The target is a bacterial DUF3298/DUF4163 domain-containing protein.

Target sequence: MKKIALLLLILISISSCQKRTTPLTFKTETLKATTLGHCADGICPIIEIEKIKAFGREHFADTINNAVDQVLLNNLVIAPEEEPDIKTLDQALEHFISSYRVYKSDFPEAGTEYEINSTSQVSYNGAQLLSIKFENYTYWGGAHGYGSTTYLNFDKDAETSLNNEALFKDYTGFLKLAETQFRNQKKLSAEENINSTGFYFENDVFALPNAIGFTENEMVLVYNPYEIASYADGQTILKFKFSEVRDFLKLDL

Starting binder: TKKELLFKLETIKGDLIQIKYPLKKNYKESIENFGVPTLFISPEVVKEFEELIKEIEELIKKLKKED

The predicted pose of the binder on its target:
């Protein structure tokens, strides 16, 4: 009786230790000015944020969600003012709303609201690589706003974020491919100074952009405004089929 | 007028922020993503923009207090 009860307790304990993680899934959460606490009935700027959120595989979902929140926070903390305690998305949004209210109070005839518009989506979900694309727009006054693209990349097996350096097993080989593509697309010969037509690459040397990501069919490189050219020139985008880049990458596409 | 000057200062501040922020972000990200600066703008140039914005903010504060 007592020995059988002990064996049953051991078997129950062993079975509960075989718990399995749920699959990784995604949902979009919406934040709007009208749903923020003190913004329902007052003067408020335009705020529309569509934030991707991961669920399942709790460690990996937390890694993804923390990285997503950091991108959104970095895109919102654009004021240079000495606001030493802005550490969260909510604090950044409160600061943005407060700044707009001061601006509107000082200039009630100003026609353009301050604006935050951000979308995020899974752009690629392969066997080994996850890529999340962000489209961001901010306006704080002045002549125009600033639009940008950001990508986050993750190793699904290691459950880690990847910086751009970590994407490549042959960085030098890919850099040559990307420069050839850039020069062809911008009608620059191989011998011509990369900056001869008004680009401003550091030391006249081709470099990859910060925004590197993946879609269902392509690797995408995005130079945002002010990265290699003026705002008026917009983004420069290079796209590569997976077959063109597979041999330079650490992870399978 | 004083109001017109305040509006121009705020507009110039907004334009400087809109240039400075992407430059600072792009420089920081190139170090995080590639381990070296790969893009045009040095931290010294970003610092000069930050100081200019701070000076404009101080002028705005002084003008508002003279009301």
């Amino acid at each position: 009786m007592k020995k059988i009860a002990l064996l049953l307790l051991i078997l129950i304990s062993i079975s509960s230790c075989q718990k399995r993680t749920t699959p990784l899934t995604f949902k979009t959460e919406t934040l709007k000015a009208t749903t923020l606490g003190h913004c329902a009935d007052g003067i408020c700027p335009i705020i529309e944020i569509e934030k991707i959120k991961a669920f399942g595989r709790e460690h990996f979902a937390d890694t993804i969600n923390n990285a997503v929140d950091q991108v959104l926070l970095n895109n919102l903390v654009i004021a240079p003012e000495e606001e030493p305690d802005i550490k969260t998305l909510d604090q950044a949004l409160e600061h943005f709303i407060s700044s707009y209210r001061v601006y509107k109070s000082d200039f009630p005839e100003a026609g353009t609201e301050y604006e935050i518009n951000s979308t995020s989506q899974v752009s690629y979900n392969g066997a080994q690589l996850l890529s999340i694309k962000f489209e961001n727009y901010t306006y704080w006054g002045g002549a125009h706003g600033y639009g940008s693209t950001t990508y986050l990349n993750f190793d699904k097996d290691a459950e880690t974020s990847l910086n751009n350096e970590a994407l490549f097993k042959d960085y030098t080989g890919f850099l040559k491919l990307a420069e050839t593509q850039f020069r062809n697309q911008k009608k620059l010969s191989a011998e011509e100074n990369i900056n001869s037509t008004g680009f401003y690459f550091e030391n006249d040397v081709f470099a990859l952009p910060n925004a590197i990501g993946f879609t269902e069919n392509e690797m995408v490189l995005v130079y945002n405004p002010y990265e290699i050219a003026s705002y008026a020139d917009g983004q420069t985008i290079l796209k590569f089929k997976f077959s063109e880049v597979r041999d330079f990458l650490k992870l399978d596409l | 007028t004083k109001k017109e000057l305040l509006f121009k200062l705020e507009t110039i501040k907004g334009d400087l922020i809109q240039i400075k922020y992407p430059l600072k972000k792009n420089y920081k990200e190139s170090i995080e993503n590639f381990g070296v600066p790969t893009l045009f703008i040095s931290p010294e140039v970003v610092k000069e923009f930050e100081e200019l914005i701070k000076e404009i903010e101080e002028l705005i504060k002084k003008l508002k207090k003279e009301d």

All structures and binding effects described here are predicted by computer, and none has been measured.

## Round 1: T11N

T11N puts an amide in place of Thr11, in the binder's first helix. The starting design has no reliable pose, so there are no contacts to cite. Predicted affinity stays about the same. The pose remains uncertain, and the starting design is still the current lead.

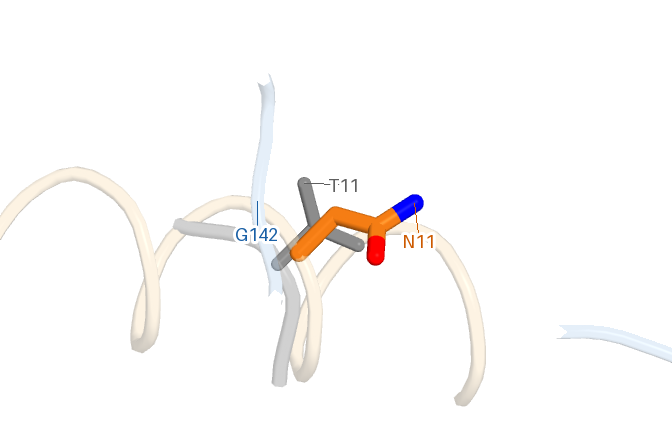
T11N near the target's Gly142, with the old side chain gray, the new one orange and target residues blue. Dashes in these pictures mark polar contacts in a single prediction; the text follows the consensus of the predictions, so the two can differ.

## Round 2: N33Y and I41E

N33Y adds an aromatic ring to the first helix, and I41E puts a charge in the binder's loop. Neither original residue has an established partner. The variant ranks lower and is dropped, with no dependable pose to explain why.

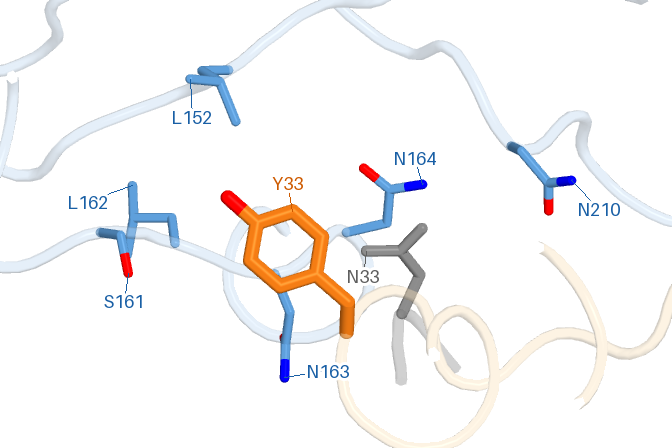
N33Y beside the target's Asn163, Asn164 and Asn210.

## Round 3: K3H and D15V

K3H and D15V replace two charged residues in the first helix, both without known contacts. The pair is predicted to weaken binding. Docking is again uncertain, leaving the cause open.

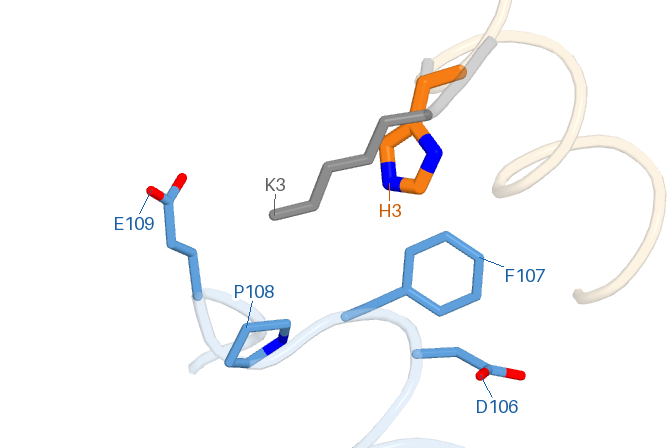
K3H with the target's Asp106, Phe107, Pro108 and Glu109.

## Round 4: N26I

N26I trades polar Asn26, a first-helix residue with no established contacts, for a branched hydrocarbon. Predicted affinity increases, and this becomes the current lead.

The binder now has a credible pose. Ile26 rests against the target's Tyr226 and Glu227, while its backbone hydrogen-bonds to Asn210. A nonpolar side chain probably suits the tyrosine ring better than an amide does.

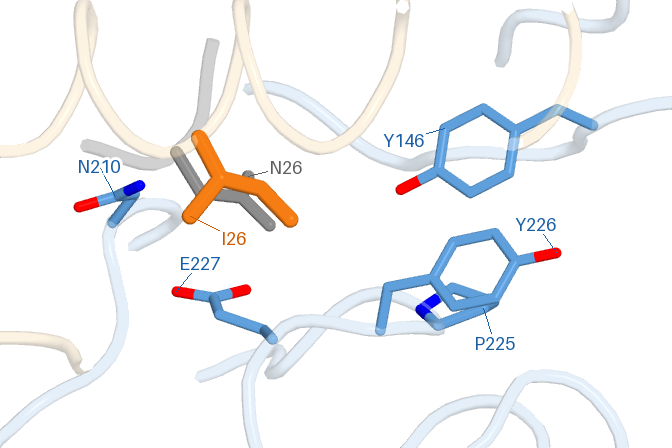
N26I among the target's Tyr146, Asn210, Tyr226 and Glu227.

## Round 5: F40I

F40I changes the loop's Phe40, which only grazes the target's Tyr200 and Glu202. The ranking hardly moves, so phenylalanine stays. Ile40 sits against both residues and Phe201, and the binder's Ser30 gains a hydrogen bond to the target's Asn210, but these extra contacts bring no clear benefit.

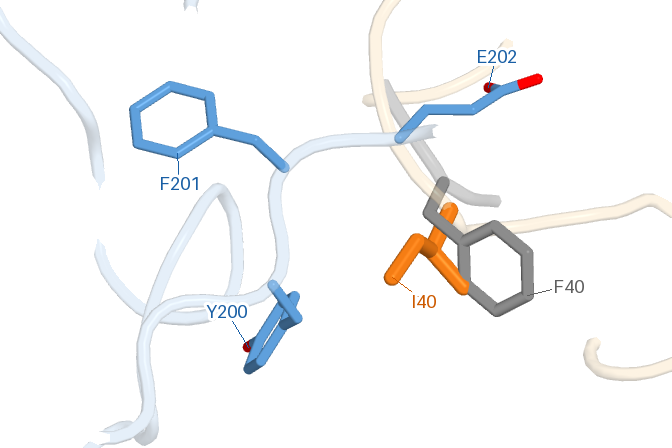
F40I beside the target's Tyr200, Phe201 and Glu202.

## Round 6: D15N and I19Y

Both mutations fall in the first helix. Asp15 touches the target's Gly142 and hydrogen-bonds to the backbone of Ala143, while Ile19 brushes Tyr226. The result is a much poorer predicted binder, with no reliable pose. Removing the charge may weaken the hydrogen bond, or the larger tyrosine may crowd the interface.

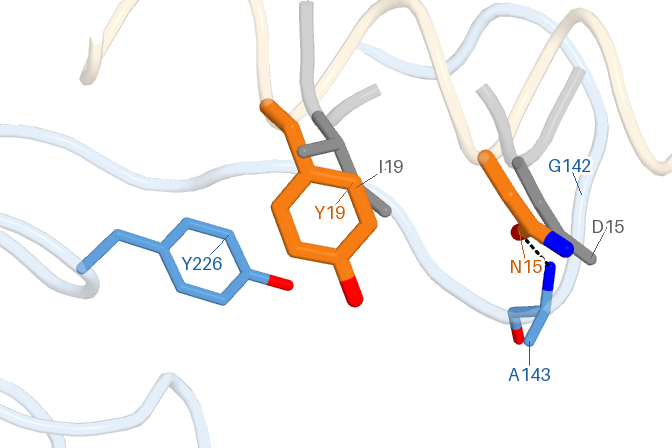
D15N and I19Y with the target's Gly142, Ala143 and Tyr226.

## Round 7: E10D and L39F

E10D shortens Glu10, a first-helix residue that touches the target's Phe107 and lies near the similarly charged Asp106. L39F enlarges the loop's Leu39, which rests on the target's Glu227. Predicted affinity increases sharply, and both mutations enter the current lead.

Asp10 contacts the target's Tyr103 and Phe107, with no close approach to Asp106, and Phe39 keeps the Glu227 contact. Reduced charge repulsion is a plausible reason, although neither mutation is tested alone.

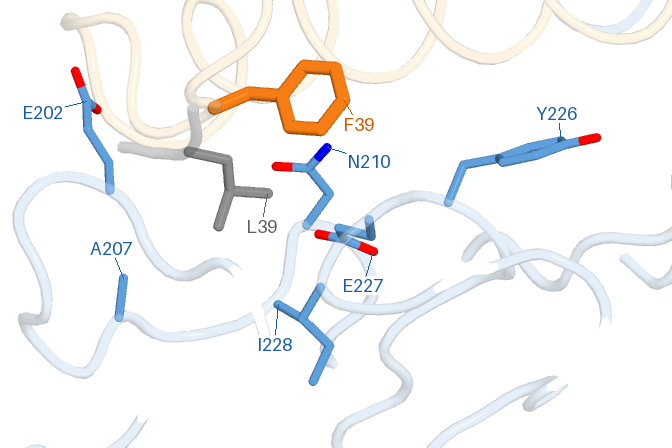
L39F near the target's Tyr226, Glu227 and Ile228.

## Round 8: E29D

E29D shortens another first-helix glutamate, this one lying against the target's Asn210. The design ranks lower than the current lead.

Asp29 still reaches Asn210. Elsewhere some contacts appear and others vanish, including a hydrogen bond from the binder's Gln18 to the target's Thr138 backbone. The shorter side chain may shift the helix, but the contacts give no clear explanation.

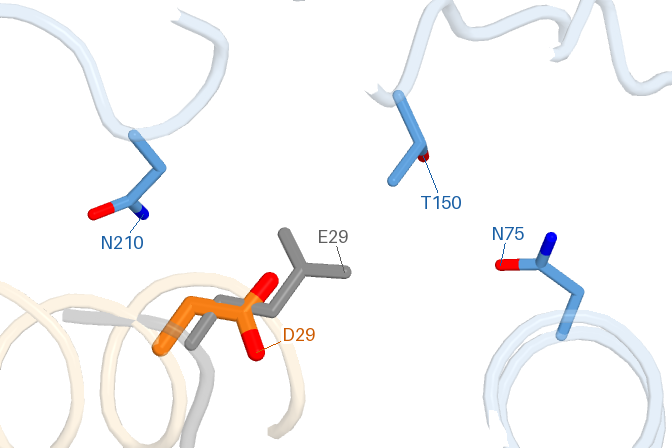
E29D with the target's Asn75, Thr150 and Asn210.

## Round 9: I19M, S30T and K64R

In the first helix, Ile19 lightly touches the target's Tyr226, and Ser30's backbone hydrogen-bonds to Asn210. Lys64, in the second helix, forms a salt bridge with the target's Asp106. Changing all three is predicted to weaken binding.

Met19 lies more fully against Tyr226, Thr30 adds a hydrogen bond to Asn210, and Arg64 preserves the bridge. Other contacts shift, with the binder's Leu6 leaving the target's Phe107, but no single cause stands out.

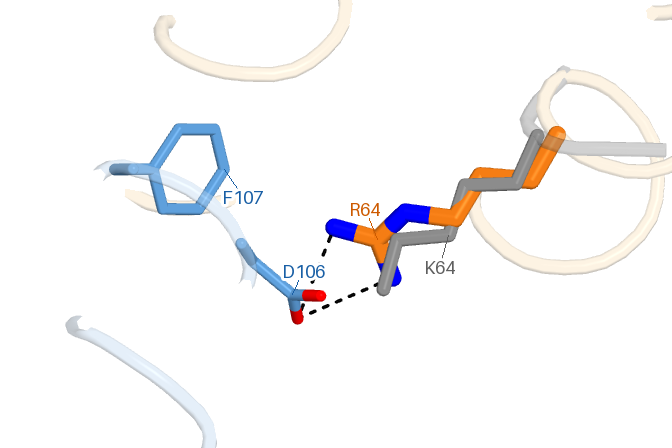
K64R beside the target's Asp106 and Phe107.

## Round 10: Y21L, N33Y and F34E

These mutations all sit in the first helix. Tyr21 covers the target's Val77 and Ile78, Asn33 makes backbone hydrogen bonds with Asn164 and Glu165, and Phe34 nestles against Asn164, Leu208 and Pro209. Predicted affinity decreases steeply, and the pose becomes unreliable. Taking two rings off largely nonpolar surfaces, and replacing one with a charge, is a likely cause.

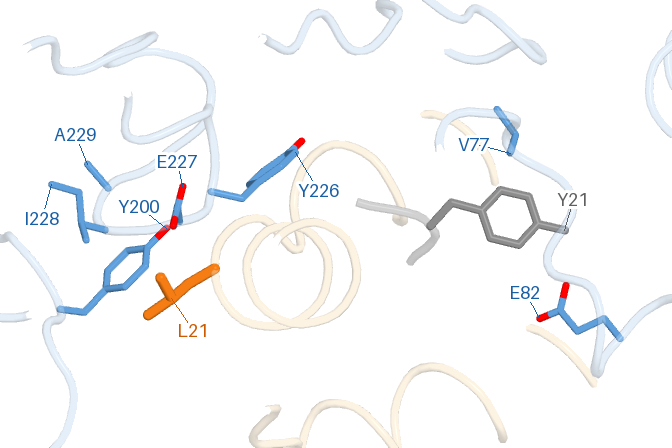
Y21L laid onto the earlier design's pose, near the target's Val77, Glu82 and Tyr226.

## Round 11: N33A

N33A trims Asn33, which leans on the target's Asn164 and bonds through its backbone to Asn164 and Glu165. The variant is a poorer predicted binder.

Ala33 keeps those contacts, but the binder's Ser30 loses its backbone hydrogen bond to the target's Asn210. Asparagine may help position this end of the helix.

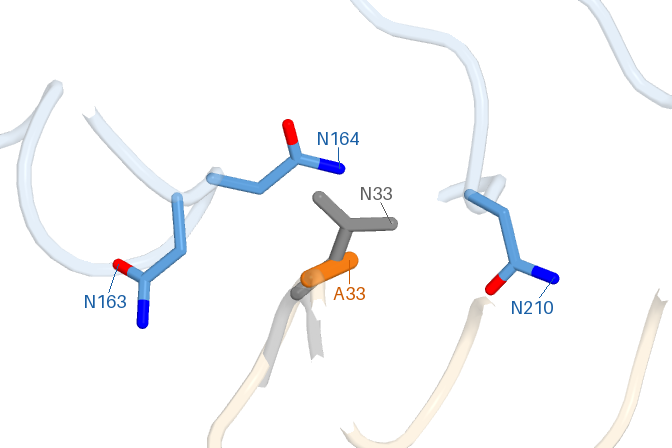
N33A with the target's Asn163, Asn164 and Asn210.

## Round 12: I26V and F34L

Two hydrophobic residues shrink: Ile26, which rests on the target's Tyr226 and Glu227, and Phe34, which meets Asn164, Leu208 and Pro209. The design ranks far lower and has no dependable pose. Hydrophobicity alone seems insufficient, and at least one site probably needs the larger side chain.

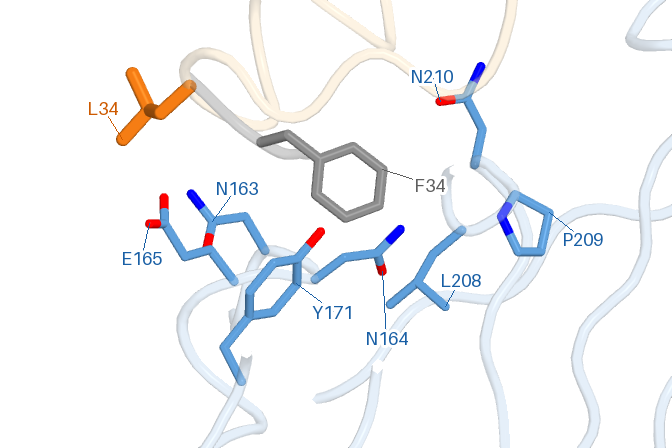
F34L among the target's Asn164, Tyr171, Leu208 and Pro209.

## Round 13: F39T, F40N and E50K

F39T and F40N make the loop more polar, where Phe39 contacts the target's Glu227 and Phe40 contacts Tyr200 and Glu202. E50K reverses the charge of Glu50, a second-helix residue with no steady partner. Together they are predicted to strengthen binding, and all three join the current lead.

Thr39 still touches Glu227, Asn40 lies against Tyr200 and forms a backbone-to-backbone hydrogen bond with it, and Lys50 reaches the target's Glu81. Polar and positive side chains may suit these acidic surroundings, though the credit cannot be divided.

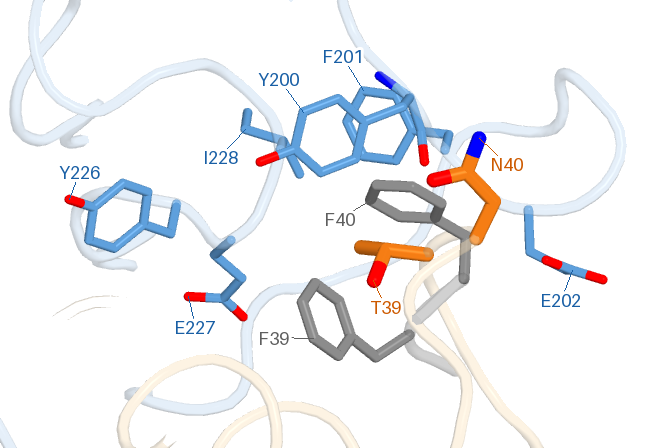
F39T and F40N with the target's Tyr200, Glu202 and Glu227.

## Round 14: Y21L, F34Y and T39F

Tyr21 lies over the target's Val77, Ile78 and Pro80, Phe34 meets Asn164, Tyr171, Leu208 and Pro209, and Thr39 touches Glu227. With all three replaced, predicted affinity decreases greatly and the pose is uncertain. An earlier lead tolerates Phe39, so suspicion falls more on losing the ring at position 21 or adding a hydroxyl at 34.

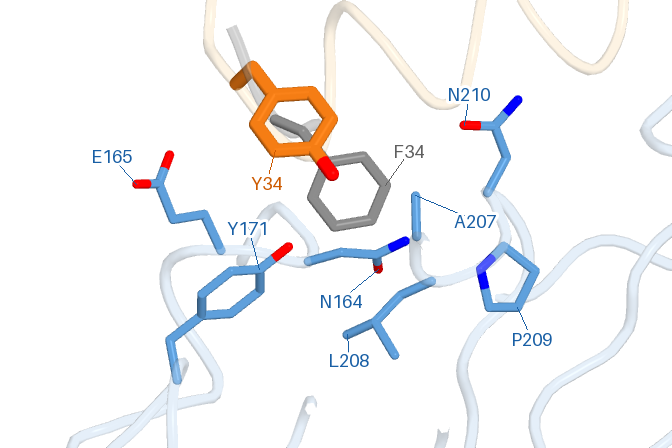
F34Y laid onto the earlier design's pose, near the target's Tyr171, Leu208 and Pro209.

## Round 15: N40S

N40S shortens the loop's Asn40, which touches the target's Tyr200 and shares a backbone hydrogen bond with it. Predicted affinity is essentially unchanged, and asparagine stays. Ser40 keeps the bond but loses the packing, suggesting that the side chain contributes little.

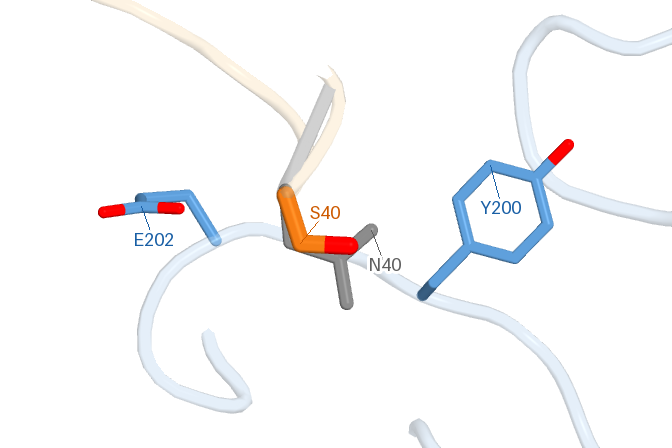
N40S beside the target's Tyr200 and Glu202.

## Round 16: Q18N

Q18N shortens the first helix's Gln18, which leans on the target's Trp140 and hydrogen-bonds to the backbones of Trp140, Gly141 and His144. The variant ranks about level, so the current lead stands. Asn18 gives up Trp140 but keeps the other two bonds, which appear to be enough.

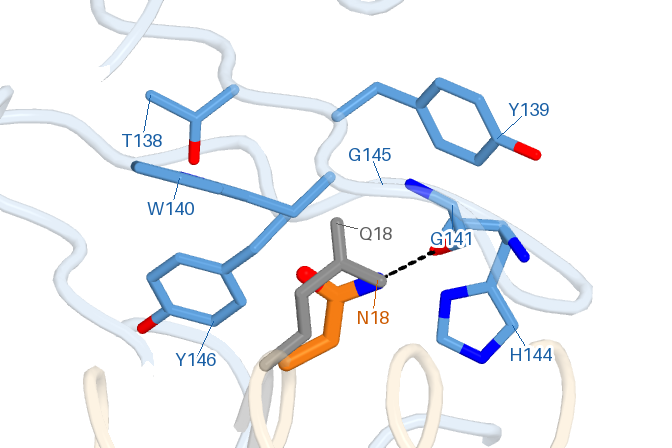
Q18N with the target's Trp140, Gly141 and His144.

## Round 17: L23A, K24H and E29T

Along the first helix, Leu23 rests on the target's Tyr226, Lys24 has no consistent partner, and Glu29 touches the target's Asn210. The triple mutant is a far poorer predicted binder.

Ala23 loses Tyr226, His24 just grazes the target's Glu81, and Thr29 stays against Asn210. The binder's Gln18 also changes partners. Lost hydrophobic packing is a likely contributor, though shortening Glu29 is also unfavorable in round 8.

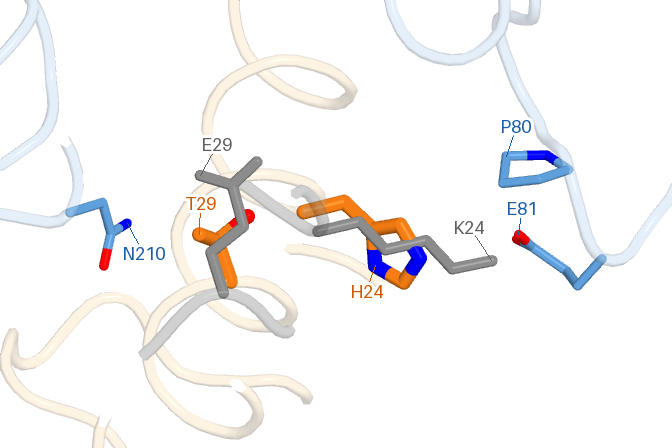
K24H and E29T with the target's Pro80, Glu81 and Asn210.

## Round 18: F7Y, N33T and K64R

Phe7, early in the first helix, lies against the target's Phe107. Asn33 hydrogen-bonds to the target's backbone at Asn164 and Glu165, and Lys64 pairs with its Asp106. These mutations are predicted to weaken binding substantially, leaving no trustworthy pose. Threonine fits helices poorly, and a new hydroxyl could disturb the ring contact, but their separate effects are unknown.

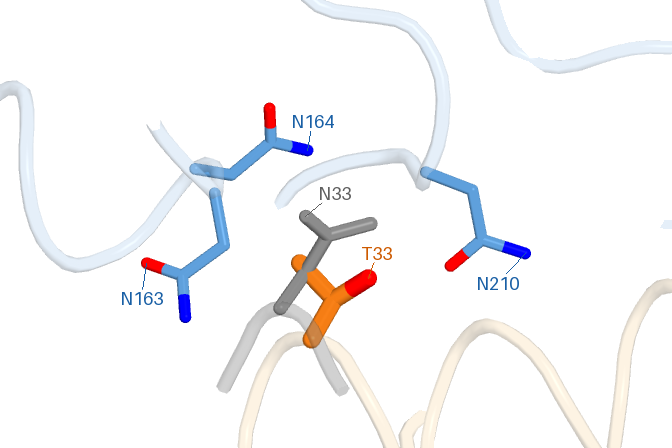
N33T beside the target's Asn163, Asn164 and Asn210.

## What the predictions favor

The best design is the lead from round 13. It carries E10D, N26I, L39T, F40N and E50K, ranks far above the start, and has a confidently modelled interface.

Final binder: TKKELLFKLDTIKGDLIQIKYPLKKIYKESIENFGVPTTNISPEVVKEFKELIKEIEELIKKLKKED

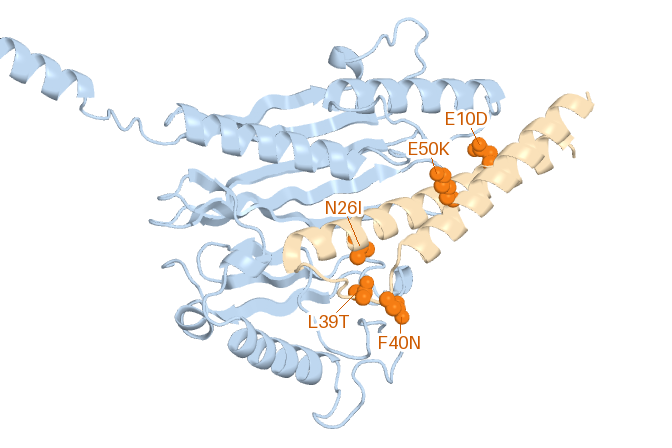
The final complex, with the target pale blue, the binder pale orange and side chains that differ from the start as orange spheres.

The first helix carries most of the interface. The predictions favor isoleucine at position 26 against the target's Tyr226, the only gain traced to a single mutation, with Leu23 alongside. They also favor keeping Tyr21 over the target's Val77 and Ile78, and Phe34 against its Leu208 and Pro209, although these are only ever changed in combination.

Among the binder's polar residues, Asn33 and Glu29 each outperform a shorter replacement. Asp15 and an amide at position 18 supply hydrogen bonds to the target's backbone between Trp140 and His144. Near the target's acidic residues, the preferred design uses a short aspartate at 10, lysines at 50 and 64, and small polar side chains at loop positions 39 and 40.

The changes to avoid are shrinking the hydrophobic anchors, making Phe34 more polar, replacing Asn33 and crowding the target's Asp106 with negative charge. Extra contacts alone do not reliably raise predicted affinity.